# A nanobody against a response regulatory domain

The target is a response regulatory domain-containing protein from Planctomycetota. The site lies toward its C-terminal end, where two helices, a strand and adjoining loops form one surface.

Target sequence: MPKKVLVIDDNVDITRALTVRLRATGYELILAPDGATGLETARVERPDVILLDIRMPGIDGFEVNRRLKAIPELAEVPVIFLSAHTQGTVRQKAWAAGGECFLRKPYDAGQLMAVIEAVTGRTKSRST

Starting nanobody: QVQLVESGGGLVQAGGSLRLSCAASGFTSDIYFMAWYRQAPGKEREWVAAIFMRSGNTKYADSVKGRFTISRDNAKNTVYLQMNSLKPEDTAVYYCYVLSDDSYWGQGTQVTVSA

The predicted pose of the binder on its target:
């Protein structure tokens, strides 16, 4: 079955490069532009992995993650936090929040695919 | 600075075993996970196994489940890949990968499994 990746990020430019690479590897990509939309989309789509930008208007990525963990059907979905490189305290908060990992922006598509493969336990859907 | 030193590769006959090591040094940030990837000639790199440092959880690609075991030595920041029941299809360059404040790749170690 194709894996679903939900990206919760208010910055469209970052997700375009990701979209091309993910689609080429057989993932279904679902985009949400903010935390509230992201939470509702996660409930409906039941993604296999969530890429979650920390800095967003409204509820931030840490709060989104906390609410995801509080929903039994979503509590086990792996979360990869995304953030521009700024401060060590952001990484420490992500670590304390129990996310699977933290990935600094900018990142290349190969870097992201490596992380997604490890957290989902999936080696490929692109045997061609 | 940050260094990843892989070792343990070599030539082995089918059915044999090898143990790969990845010694990580110079990290000042928490390590989220360490993993092994491999790339056979003419093929794309594929993920093999991972160990998540916070939980201790391990994950394996289906093609290696039951044959490969990833483990770590907490005292030495070293991750191992015990590879048993090796097959010619396991022939590849094996790369250590660490996710911390950034992504870090080792230089790779060759594993060759002869029929």

All structures and binding effects here are computed and would need experiments to confirm them. Numbering is sequential along each chain and follows no antibody scheme. Edits always refer to the binder, and each variant is made from and compared with the parent, the best design so far.

## F52L

Binder Phe52, in CDR2, rests against target Val119. F52L is probably a better binder and becomes the parent.

Leu52 sits against target Ala118 instead. Binder Tyr37 trades its contacts with target Ala114 for a hydrogen bond to Glu117, while binder Phe33 reaches Ala114. The smaller side chain may let the nanobody settle more comfortably on this helix.

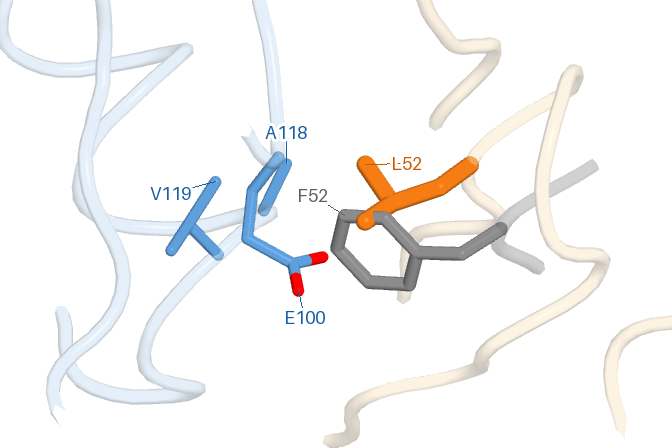
F52L near target Ala118 and Val119, with the old side chain gray, the new one orange and target residues blue. Here and below, any dashes link polar atoms that lie close in one sampled model; a bond that most other predictions lack is treated as absent in the text.

## F33M/N57Y/K59F/S103H

Binder Phe33 covers target Ala114, Val115 and Ala118, and binder Lys59 lies against target Thr120 and Gly121. Binder Asn57 and Ser103 graze target Glu100 and Gln111, respectively. Together, these edits are predicted to weaken binding greatly.

No reliable pose emerges. Losing the Phe33 ring or adding bulk nearby could be responsible.

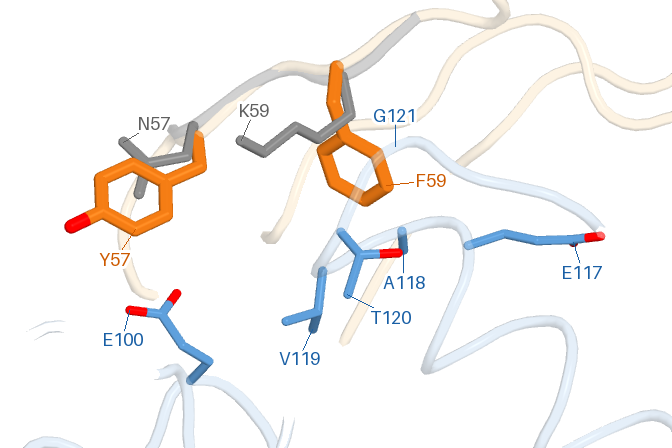
K59F and N57Y, laid onto the parent's pose, near target Glu100, Thr120 and Gly121.

## A50V

Binder Ala50, in CDR2, meets target Ala118. The computed result for A50V is much weaker binding.

The variant has no dependable placement. Two alanines can approach closely, and valine's extra methyl groups probably hold the surfaces apart.

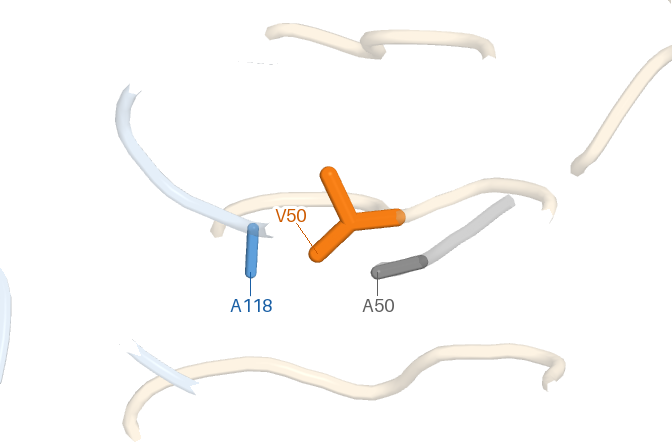
A50V beside target Ala118.

## D30E/Y32I/R54P/S55T

Binder Asp30 forms a salt bridge with target Arg91, and binder Tyr32 touches target Arg91, Trp95, Cys101 and Phe102. Binder Arg54 leans on Trp95, while its neighbor Ser55 has no steady partner. In predicted binding, this variant is badly impaired.

Its pose is uncertain. Two large side chains around target Trp95 shrink at once, which may leave the indole ring poorly covered.

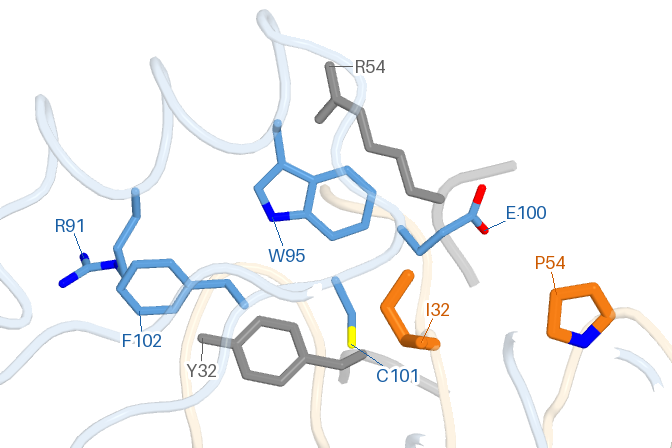
Y32I and R54P around target Arg91, Trp95 and Phe102.

## L52F/R54Y/D101N/S103N

Binder Leu52 contacts target Ala118, and binder Arg54 contacts target Trp95. In CDR3, Asp101 and Ser103 only brush target Arg104 and Gln111, respectively. These edits are expected to weaken the complex severely.

No convincing complex forms in the prediction. Restoring Phe52 undoes an earlier gain, but the other edits may also contribute.

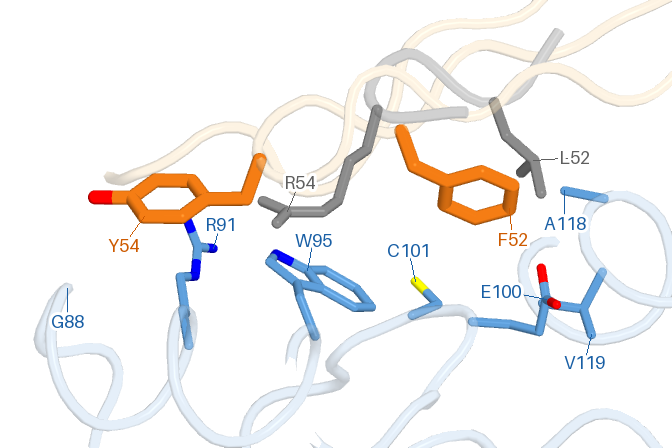
L52F and R54Y near target Trp95, Ala118 and Val119.

## S29D/D30T/L99F/S103G

In CDR1, Ser29 has no lasting contact and Asp30 pairs with target Arg91. In CDR3, Leu99 skims target Leu103, Gln111 and Val115, and Ser103 skims Gln111. Engineered into the parent, these edits tighten modelled binding, and all four are carried forward.

Binder Asp29 takes over the salt bridge, while Thr30 lies against target Trp95. Binder Phe99 presses on the three residues that leucine hardly reached, and Gly103 remains marginal. Binder Arg54 also gains hydrogen bonds to the backbone of target Trp95 and Gly99. Fuller packing with the charge pair preserved plausibly explains the gain, though no single edit can be credited.

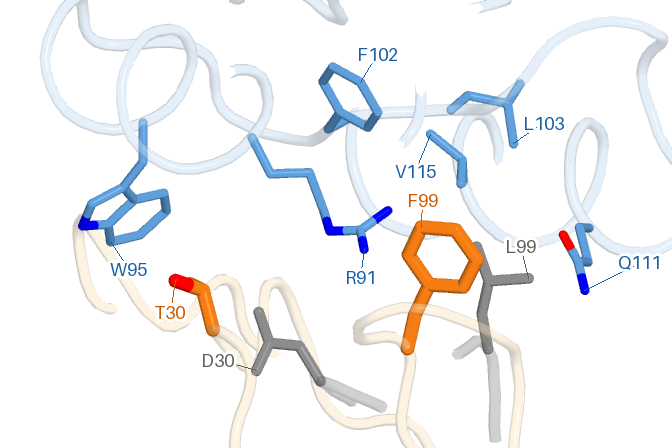
L99F and D30T among target Trp95, Leu103, Gln111 and Val115.

## F33I/A50I/L52K/D101Y

Binder Phe33, Ala50 and Leu52 converge on target Ala118, and binder Asp101 makes a backbone hydrogen bond with target Arg104. This combination is probably a far worse binder.

It cannot be placed with confidence. Crowding at position 50 would echo A50V, and lysine brings a charge to a nonpolar patch.

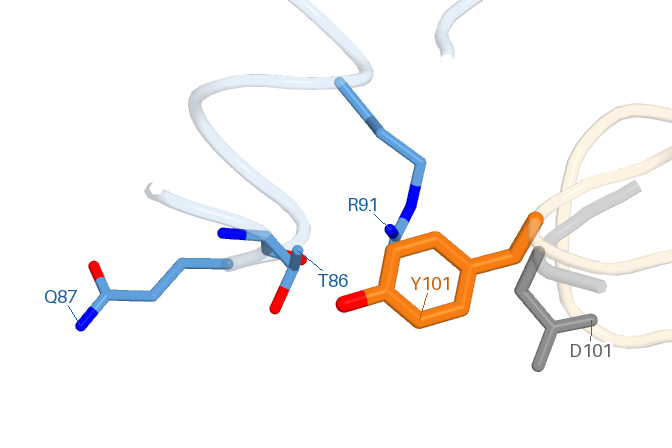
D101Y, laid onto the parent's pose, near target Thr86, Gln87 and Arg91.

## A50L

Binder Ala50 still sits against target Ala118. What A50L does to predicted binding is weaken it sharply.

Again there is no trustworthy pose. Leucine lacks valine's branching next to the backbone, so size is the likelier shared problem.

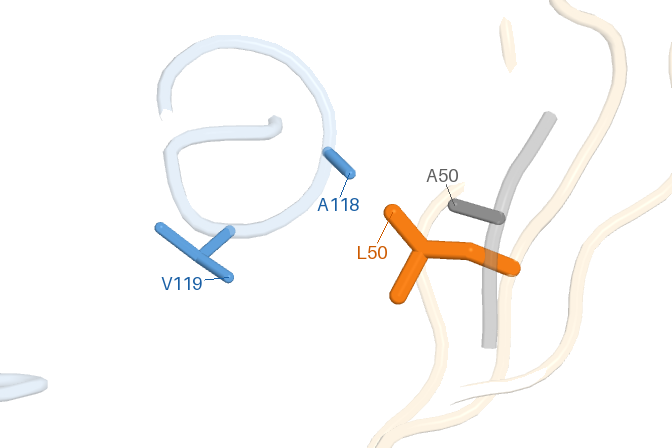
A50L beside target Ala118 and Val119.

## Y97E

Binder Tyr97, at the base of CDR3, lies against target Ala114. For Y97E, the calculation gives much weaker binding.

Glu97 scarcely reaches Ala114. Binder Phe33 also loses that residue, and binder Phe99 loses target Gln111. A carboxylate is a poor partner for a methyl group, and the ring may have supported neighboring contacts.

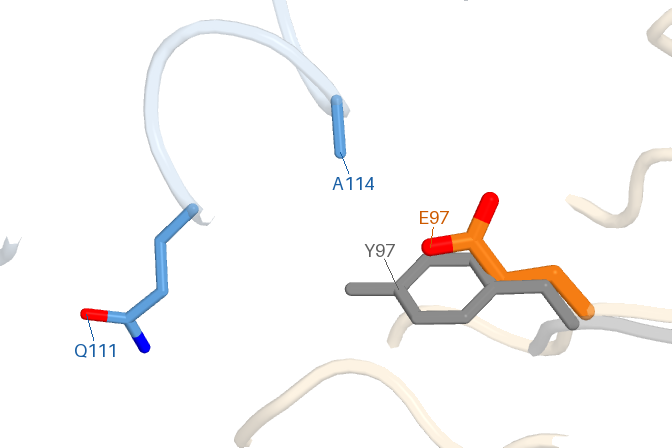
Y97E near target Gln111 and Ala114.

## Y32I

Binder Tyr32, in CDR1, spans target Trp95, Cys101 and Phe102. Modelled binding of the Y32I variant is heavily impaired.

Ile32 keeps the first two contacts but loses Phe102. The salt bridge from binder Asp29 disappears, as do the contacts of binder Leu52 with target Ala118 and binder Arg54 with target Gly98. The broad ring seems to help seat both CDR1 and CDR2.

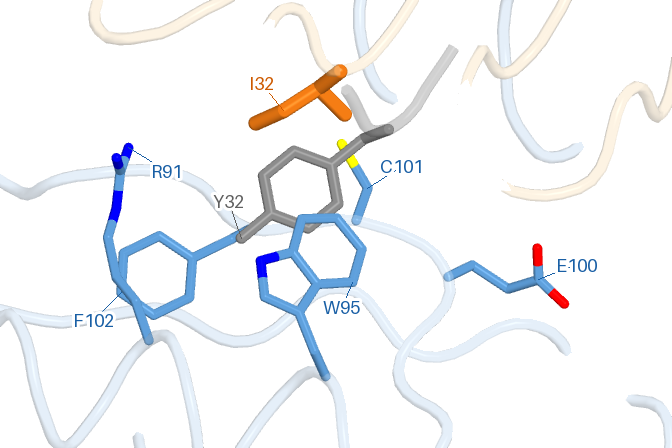
Y32I among target Trp95, Cys101 and Phe102.

## R54P

Binder Arg54, in CDR2, lies along target Trp95 and Gly98 and hydrogen-bonds to the backbone of Trp95 and Gly99. R54P is expected to destabilize the complex greatly.

Pro54 retains only the packing against Trp95. Proline has no hydrogen-bond donor and restricts the loop's shape, and either property could matter.

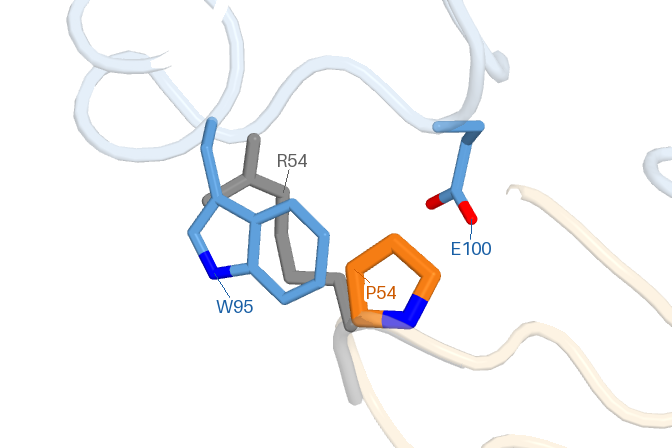
R54P near target Trp95 and Glu100, with the parent laid onto the variant's pose.

## D29S/T30D/Y32D/R54P

Binder Asp29 pairs with target Arg91, while binder Thr30, Tyr32 and Arg54 surround target Trp95. Introduced into the parent, these edits loosen predicted binding.

Binder Ser29 hardly reaches Arg91, but binder Asp32 and Asp101 form salt bridges with it. Asp32 also hydrogen-bonds to the backbone of target Phe102, and binder Asp30 to target Gln92. These polar contacts may explain why the loss is milder than with R54P alone.

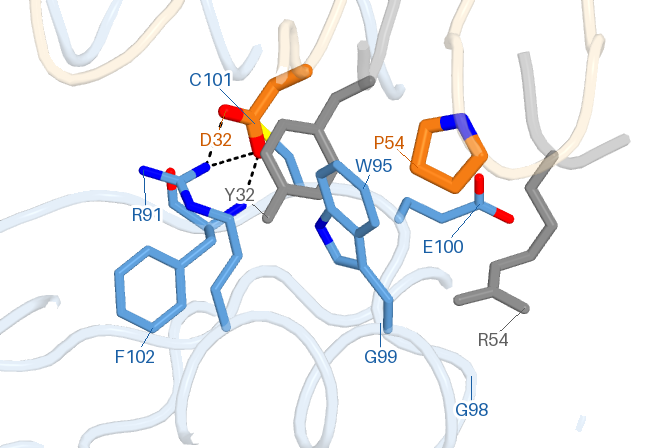
Y32D and R54P near target Arg91, Trp95 and Phe102.

## D101K

Binder Asp101, in CDR3, has a backbone hydrogen bond with target Arg104. D101K is probably a neutral change, and the parent stays.

Lys101 rests against target Arg91 instead. The contacts do not explain why a charge reversal near two arginines is tolerated.

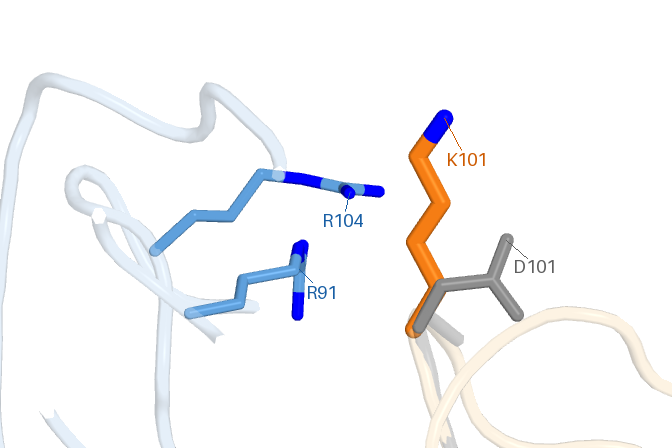
D101K near target Arg91 and Arg104.

## T30I/Y32L/F99M/D102S

Binder Thr30 and Tyr32 flank target Trp95. Binder Phe99 covers target Leu103, Gln111 and Val115, and binder Asp102 hydrogen-bonds to Gln111. The predicted effect of these edits is to weaken binding.

Binder Ile30 and Ser102 keep the old contacts, but Leu32 loses target Cys101 and Met99 loses target Leu103. Replacing two rings with aliphatic chains probably leaves the target's strand less well covered.

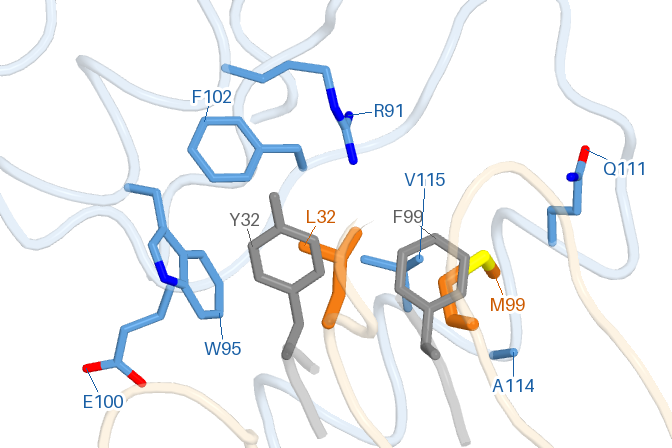
Y32L and F99M near target Trp95, Phe102, Gln111 and Val115.

## R54E/Y97S/D101E/D102Y

Binder Arg54 grips the target backbone at Trp95 and Gly99. In CDR3, Tyr97, Asp101 and Asp102 meet target Ala114, Arg104 and Gln111, respectively. Computed binding for this variant is far weaker.

No pose is well supported. Glutamate cannot donate arginine's hydrogen bonds and serine offers little packing surface, so both are suspects.

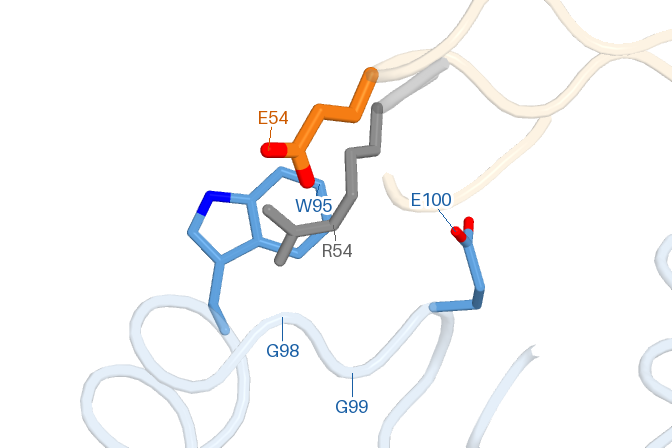
R54E, laid onto the parent's pose, near target Trp95, Gly99 and Glu100.

## D29G/R54S/Y97F/D102N

Binder Asp29, Arg54, Tyr97 and Asp102 engage target Arg91, Trp95, Ala114 and Gln111, respectively. This variant's expected binding is severely impaired.

Its placement is unresolved. Glycine cannot form the salt bridge and serine lacks arginine's reach, though the two conservative edits cannot be cleared.

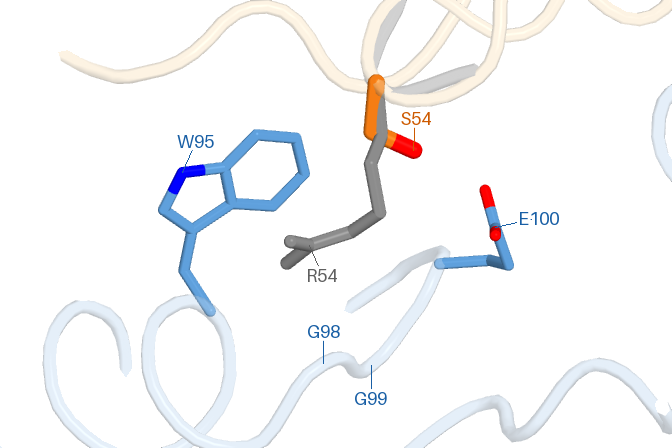
R54S, laid onto the parent's pose, near target Trp95, Gly98 and Gly99.

## The best design

The best design carries S29D/D30T/F52L/L99F/S103G. It is predicted to bind far better than the starting nanobody, and its interface is modelled with confidence.

Final sequence: QVQLVESGGGLVQAGGSLRLSCAASGFTDTIYFMAWYRQAPGKEREWVAAILMRSGNTKYADSVKGRFTISRDNAKNTVYLQMNSLKPEDTAVYYCYVFSDDGYWGQGTQVTVSA

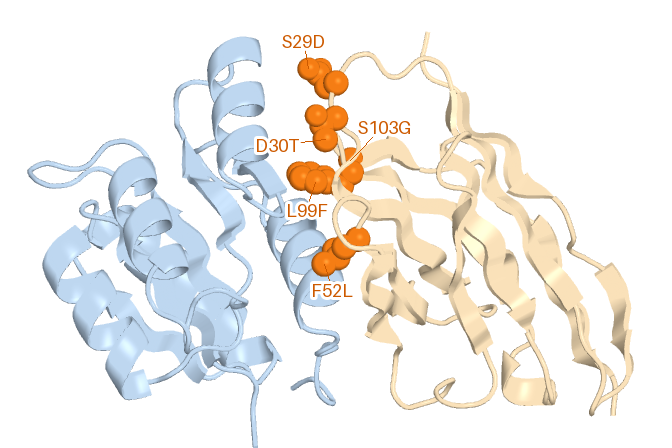
The final complex, with the target pale blue, the binder pale orange and side chains that differ from the start as orange spheres.

## What this target wants

Around target Trp95, the predictions favor tyrosine at binder position 32, reaching Cys101 and Phe102, and arginine at 54, donating hydrogen bonds to the target backbone. Against the helix bearing target Ala114 and Ala118, they favor tyrosine at binder 97, a small alanine at 50 and leucine over phenylalanine at 52.

Binder Phe33 and Phe99 add aromatic cover around target Val115, and binder Asp29 pairs with target Arg91, although these positions were only changed alongside others. Binder position 101 appears tolerant, accepting either aspartate or lysine.

The predictions argue against extra bulk at binder position 50, aliphatic replacements at 32, proline at 54 and a negative charge at 97.